A glycine set in a helix, with valines and a lysine around it, is the most distinctive residue of this site: having no side chain, it leaves room for one from a partner. The target is a stress-response A/B barrel domain-containing protein, possibly a single domain of it, and the binder is a nanobody. Every structure and binding change here comes from computation, not from the lab.

Target: MILHCVWIRFKATLRPEERAAIYAALAALRDVIPGMVSVSCGPNVSPEGLQGGFLDGFVVTFENADARDRYLVHPDHVAVGKRIVTAAEGGVSGLLVFDLAT

Starting nanobody: QVQLQESGGGLVQAGGSLKLSCTASGLLSIFPYTGWFRQIARKKREFVASIFSYEDKTNYLDSVKGRFIISRDDAKNTLYLQMNSLKPEDTAVYYCAATVNLRAGDRAERYKYWGQGTQVTVSS

Structure prediction before any mutation:
Amino acid sequence: MILHCVWIRFKATLRPEERAAIYAALAALRDVIPGMVSVSCGPNVSPEGLQGGFLDGFVVTFENADARDRYLVHPDHVAVGKRIVTAAEGGVSGLLVFDLAT
Amino acid sequence: QVQLQESGGGLVQAGGSLKLSCTASGLLSIFPYTGWFRQIARKKREFVASIFSYEDKTNYLDSVKGRFIISRDDAKNTLYLQMNSLKPEDTAVYYCAATVNLRAGDRAERYKYWGQGTQVTVSS
């Protein structure tokens, strides 16, 4: 399995409604992109003070690396990815991505 | 898998123009980075131009800025490089490239998919 972890520094001006809409659009991808085992989205609730400014994020679990690769180039994911980059502080600089193989 | 194929190279006199084309076997528009690189003899591939579709940004090698124009026609699934005011130092094999890497920029090692190249020769 691949855990595709994306940590996000959203723009301070991003409305909570827009953040929720982005997460809803991401979760809806599971209905149309094969090989997405699960999608979890939400705030970073760590109490240890090690967030590094990444206060939001999501995890997509994939069956394998091939499923992750097909997701990355799927048009519906590309549309959501553009929304995320636009909403992130500093664009791509506001994203931290970690793909854990299990 | 995506396969890329360049065309439009050839011999041209200094000051002339050429338009390179790159077609893809899959949708080219889904790649965050698409671009052109060039290679002289056995030197490393040099960045020429790129499109970052997530922020609608183009970028150019300083020495070609104002002379070269990168563009993409999504209906034809084709990436272009319009090369104007060509100089002998523009002589190279030109490659199109694409990647899912959102930080690829001008770094050839970050591009996963490559065409076979098309020769551009600018005579003095």

Numbering runs sequentially along each chain, without an antibody scheme. Initially, the binder's Ile30 in CDR1 rests on target Val73, Pro75 and Val78. In CDR2, Tyr54 covers target Val78, Gly81, Lys82 and Val85, and Glu55 also meets Val85. Binder Phe52, with Leu102 and Arg103 of CDR3, gathers around target Val92. Each mutant is compared with the parent sequence, the best design so far.

After I30R and L102I, the predicted affinity for the target is far lower. The mutant has no reliable pose to examine. Arginine brings charge to a nonpolar patch, and isoleucine changes the branching beside target Val92, so either could be responsible.

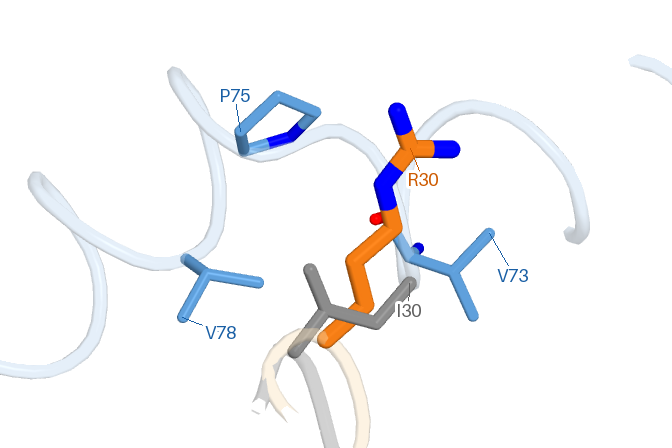
I30R beside target Val73, Pro75 and Val78, with the old side chain gray, the new one orange and target residues blue. In every panel, a dashed line is a polar contact in that particular model; the description keeps to bonds found in a majority of the models.

Honestly, the L102F mutant looks like a wash in the prediction. Phenylalanine lies against target Val92 as leucine does. Binder Val100 gains packing on target Leu72 and binder Lys112 a salt bridge to target Asp69, while Arg103 leaves Val92. The ring seems tolerated, but the parent sequence stays.

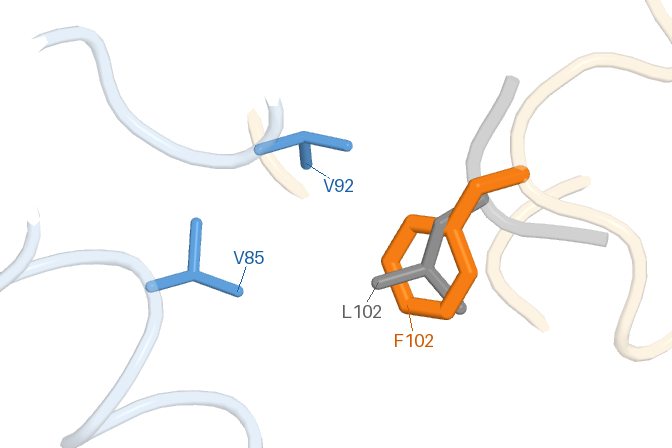
L102F with target Val85 and Val92.

Now, when it comes to I30M with L102V, predicted binding gets worse. Both replacements are hydrophobic, yet the complex cannot be placed with confidence. Shape may matter at one or both positions.

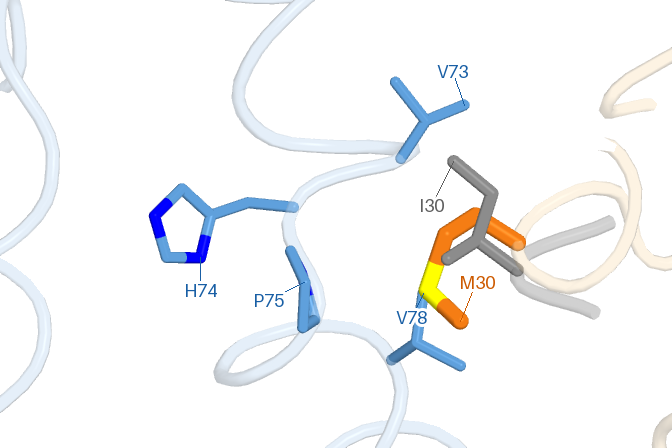
I30M with target Val73, His74, Pro75 and Val78.

After S53N in CDR2, the computed affinity is about the same. Serine and asparagine both only graze target Lys82, so the amide apparently finds no useful partner. The edit is not kept.

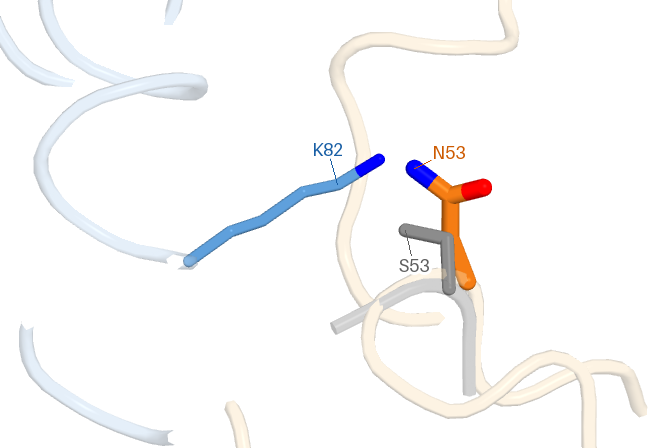
S53N with target Lys82.

The mutant carrying I30K and V100I honestly looks like a draw, as modelled. Lys30 keeps target Val73 but gives up Pro75 and Val78, and Ile100 skims target Leu72 and Val73 just as valine does. Position 30 can evidently hold a positive charge, at least in this pairing. Neither edit is kept.

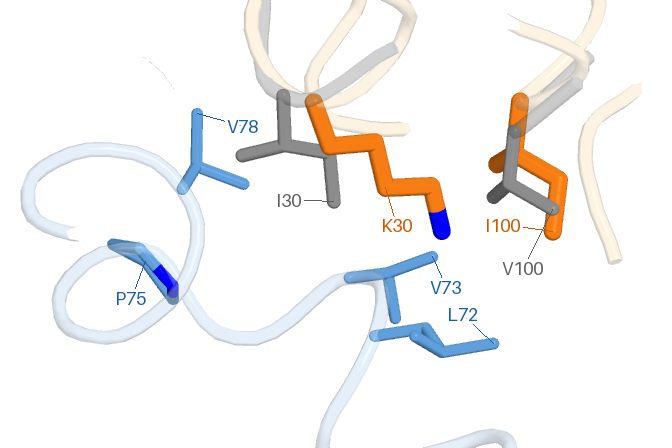
I30K and V100I with target Leu72, Val73, Pro75 and Val78.

When it comes to Y54G, binding is predicted to get much worse. Tyrosine lies across target Val78, Gly81, Lys82 and Val85, and with glycine no dependable pose remains. The likely cost is losing a flat ring that fills the space over Gly81.

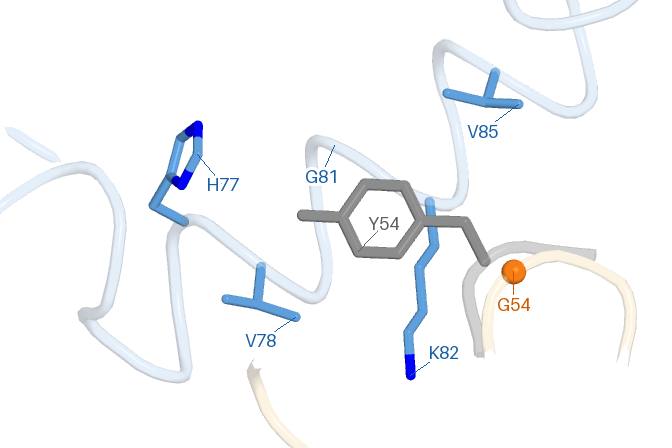
Y54G with target His77, Val78, Gly81, Lys82 and Val85.

After S53R and R103P, the expected affinity is far lower, and the pose is uncertain. Arg53 would bring positive charge near target Lys82, while proline removes the long side chain lying on target Val92 and constrains CDR3. The two effects cannot be separated.

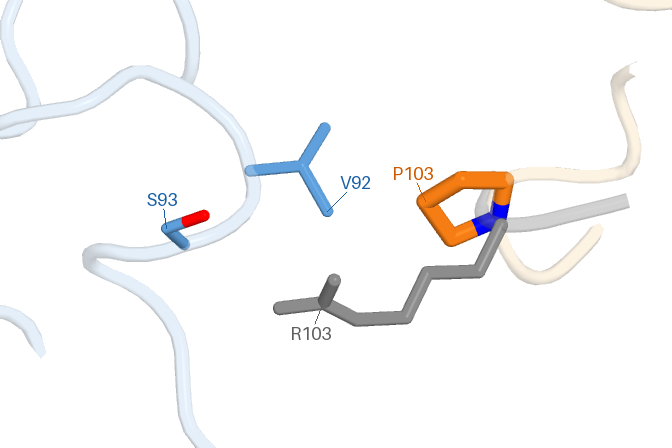
R103P, laid onto the earlier design's pose, with target Val92 and Ser93.

Honestly, the mutant with L102V alone looks like a predicted step backward, without a trustworthy pose. Valine is shorter than leucine or phenylalanine and may not reach target Val92 well. This edit could suffice to explain the earlier loss alongside I30M.

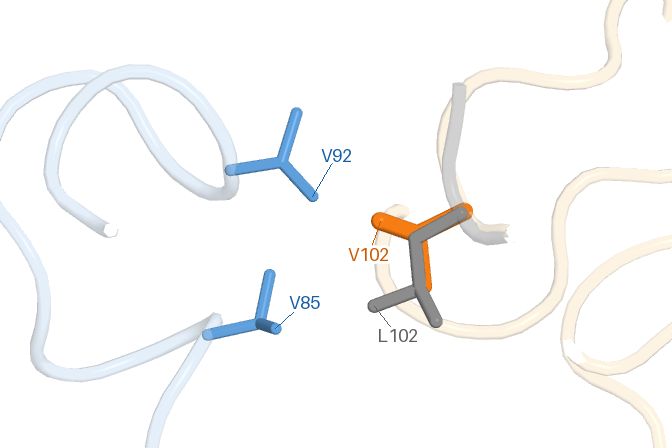
L102V with target Val85 and Val92.

Now, when it comes to S29G with I30T, modelled binding gets much better. Threonine keeps isoleucine's packing on target Val73, Pro75 and Val78 and adds a hydrogen bond to the Val73 backbone. Binder Phe31 now settles on Val73 too, and Val100 on target Leu72. Position 29 makes no lasting contact either way, though glycine may let the loop adjust. The credit belongs to the pair, and both edits enter the parent sequence.

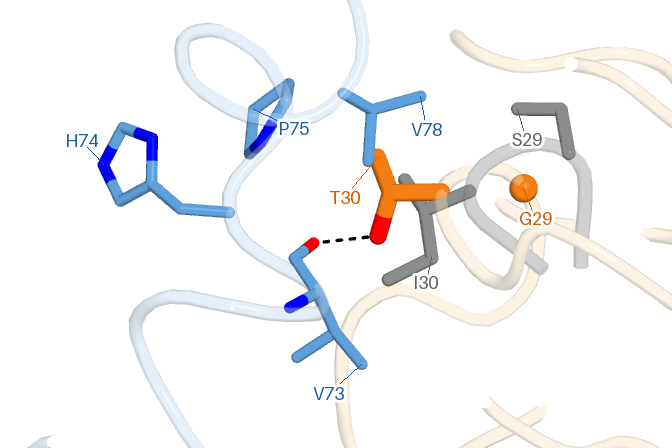
I30T and S29G with target Val73, His74, Pro75 and Val78.

After S53T, the predicted affinity is higher. Serine brushes only target Lys82, whereas threonine also brushes Val78. Its extra methyl may fill a small gap or steady CDR2, though such light contact explains little. The edit is carried forward.

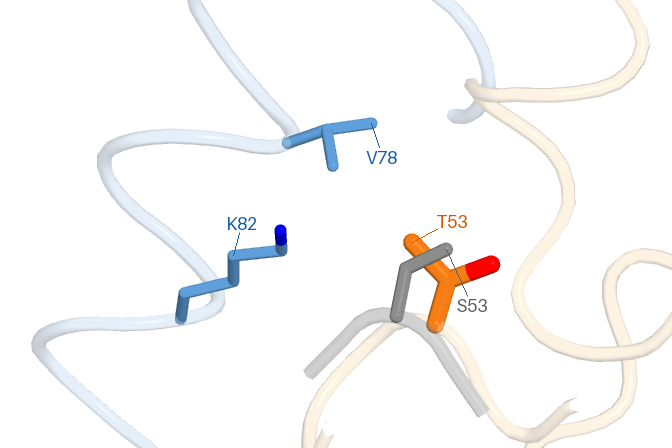
S53T with target Val78 and Lys82.

By the prediction, the F31Y mutant honestly looks like an improvement. Both rings sit on target Val73, and the hydroxyl shows no new bond to the target, so the contacts leave the gain unexplained. Tyr31 joins the parent sequence.

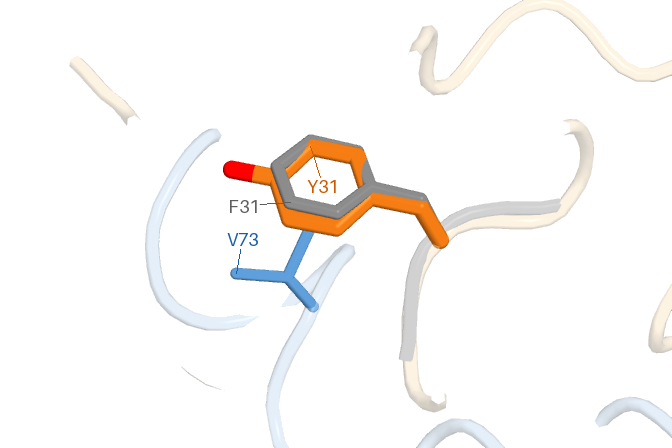
F31Y with target Val73.

When it comes to Y54K, computed binding gets much worse, and no convincing pose emerges. Lysine offers length but no flat face for the helix around target Gly81, and its charge would sit near target Lys82. Together with the glycine result, this suggests that the ring matters.

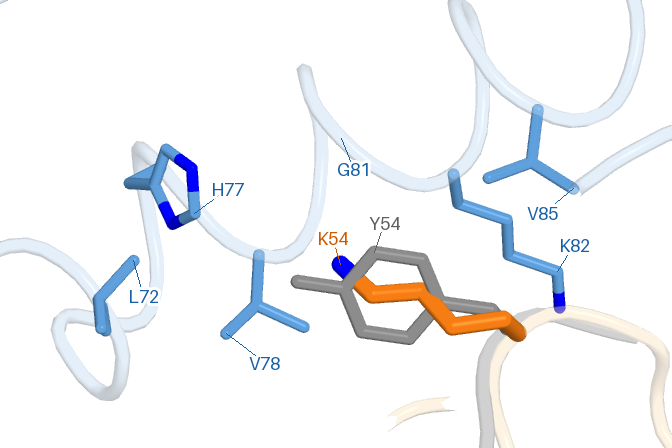
Y54K with target Leu72, His77, Val78, Gly81, Lys82 and Val85.

After L28T and P32A, the affinity is predicted to be higher. Neither original residue holds a steady contact; Thr28 just reaches target Val73, and Ala32 still holds none. The larger changes are next door. Binder Leu27 moves from target Pro75 onto Asp69, Arg70 and Val73, while Thr30 loses its packing on Val73 and the hydrogen bond it had gained there. The pair probably reseats CDR1, and both edits are kept.

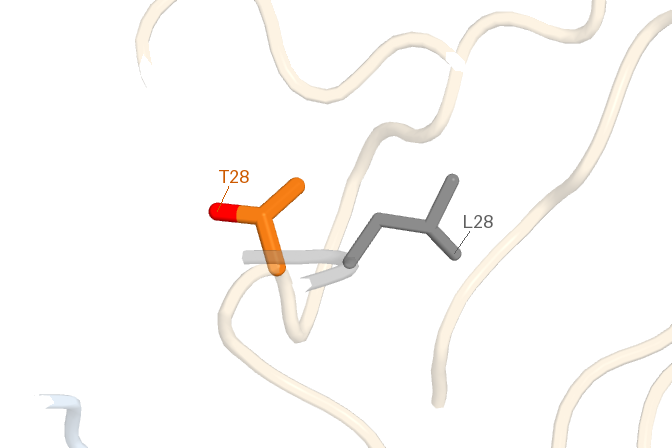
L28T, with the old binder laid onto the new pose and no target residue close enough to draw.

Honestly, the Y31L mutant looks like a long step backward in the model. Leucine still presses on target Val73, so the contact alone does not explain the drop. An aromatic ring may cover the valine better or support the loop.

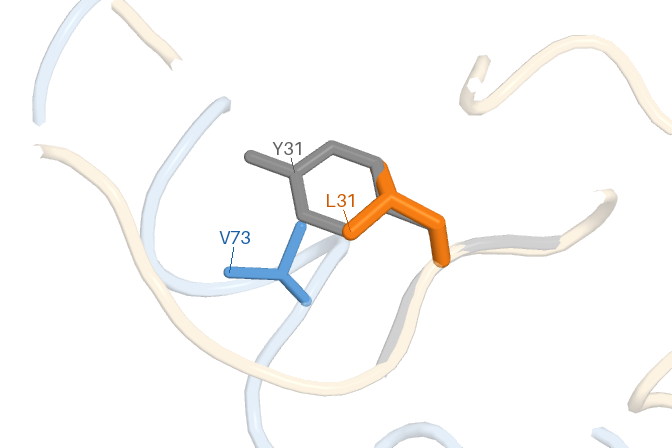
Y31L with target Val73.

Now, when it comes to Y31V, predicted binding gets much worse. Valine loses tyrosine's steady hold on target Val73, and binder Leu27 comes off target Asp69 and Arg70, although binder Glu55 gains packing on target Val85. This fits the idea that a ring at 31 helps position CDR1.

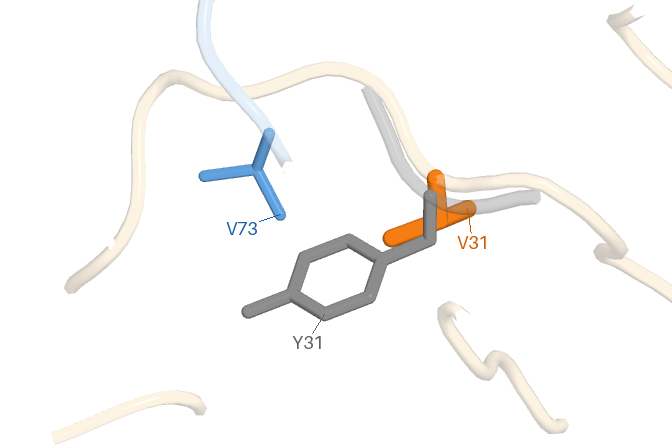
Y31V with target Val73.

After L27F and R103S, the expected affinity is lower. Phenylalanine keeps leucine's contacts with target Asp69, Arg70 and Val73, while serine loses arginine's packing on target Val92. That loss is a plausible cause, but neither edit is tested alone, and the parent sequence stands.

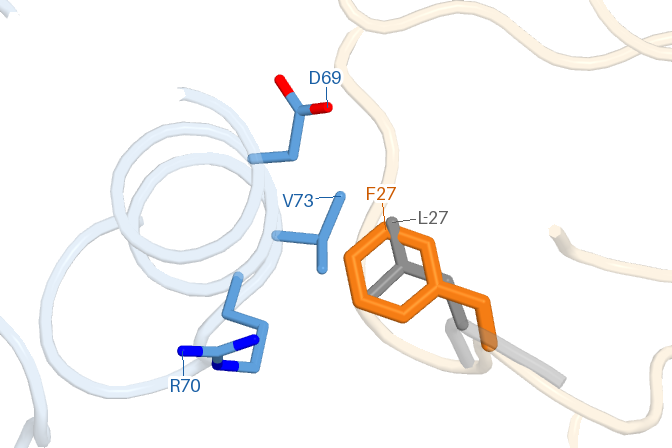
L27F with target Asp69, Arg70 and Val73.

The best design carries L28T, S29G, I30T, F31Y, P32A and S53T. Its modelled interface is confident, and it is predicted to bind far better than the starting nanobody.

Final nanobody: QVQLQESGGGLVQAGGSLKLSCTASGLTGTYAYTGWFRQIARKKREFVASIFTYEDKTNYLDSVKGRFIISRDDAKNTLYLQMNSLKPEDTAVYYCAATVNLRAGDRAERYKYWGQGTQVTVSS

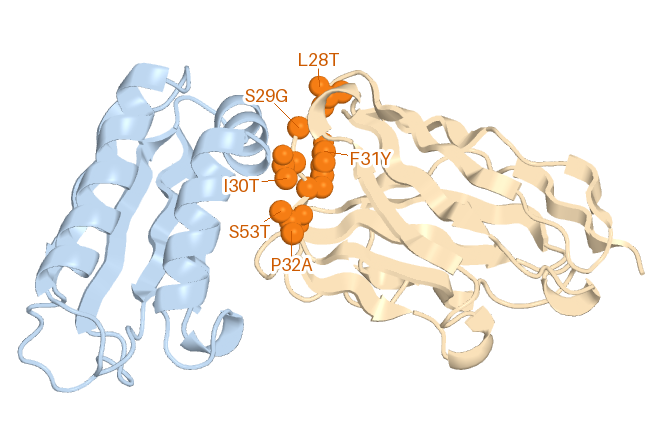
The final complex, with the target pale blue, the binder pale orange and side chains that differ from the start as orange spheres.

The predictions favor a binder that covers three largely nonpolar patches. At target Val73, they favor an aromatic at binder position 31, tyrosine over phenylalanine, with Leu27 reaching across to target Asp69 and Arg70. Thr30 packs on target Val78 and, in the final model, makes a backbone-to-backbone hydrogen bond with Val73. Small residues at 28, 29 and 32 accompany this arrangement, though each arrives as part of a pair.

Over target Val78, Gly81, Lys82 and Val85, the predictions favor binder Tyr54, with threonine beside it at 53. Around target Val92, they favor leucine or phenylalanine at 102, accompanied by Phe52 and the long side chain of Arg103. At the edges, binder Val100 rests on target Leu72, Gln1 hydrogen-bonds to target Asp69 and Asp56 forms a salt bridge with target Lys82, though the two polar contacts are untested by edits.

The choices to avoid are glycine or lysine at 54, leucine or valine at 31, and valine at 102. Replacing Arg103 also looks risky, although that evidence comes only from paired edits.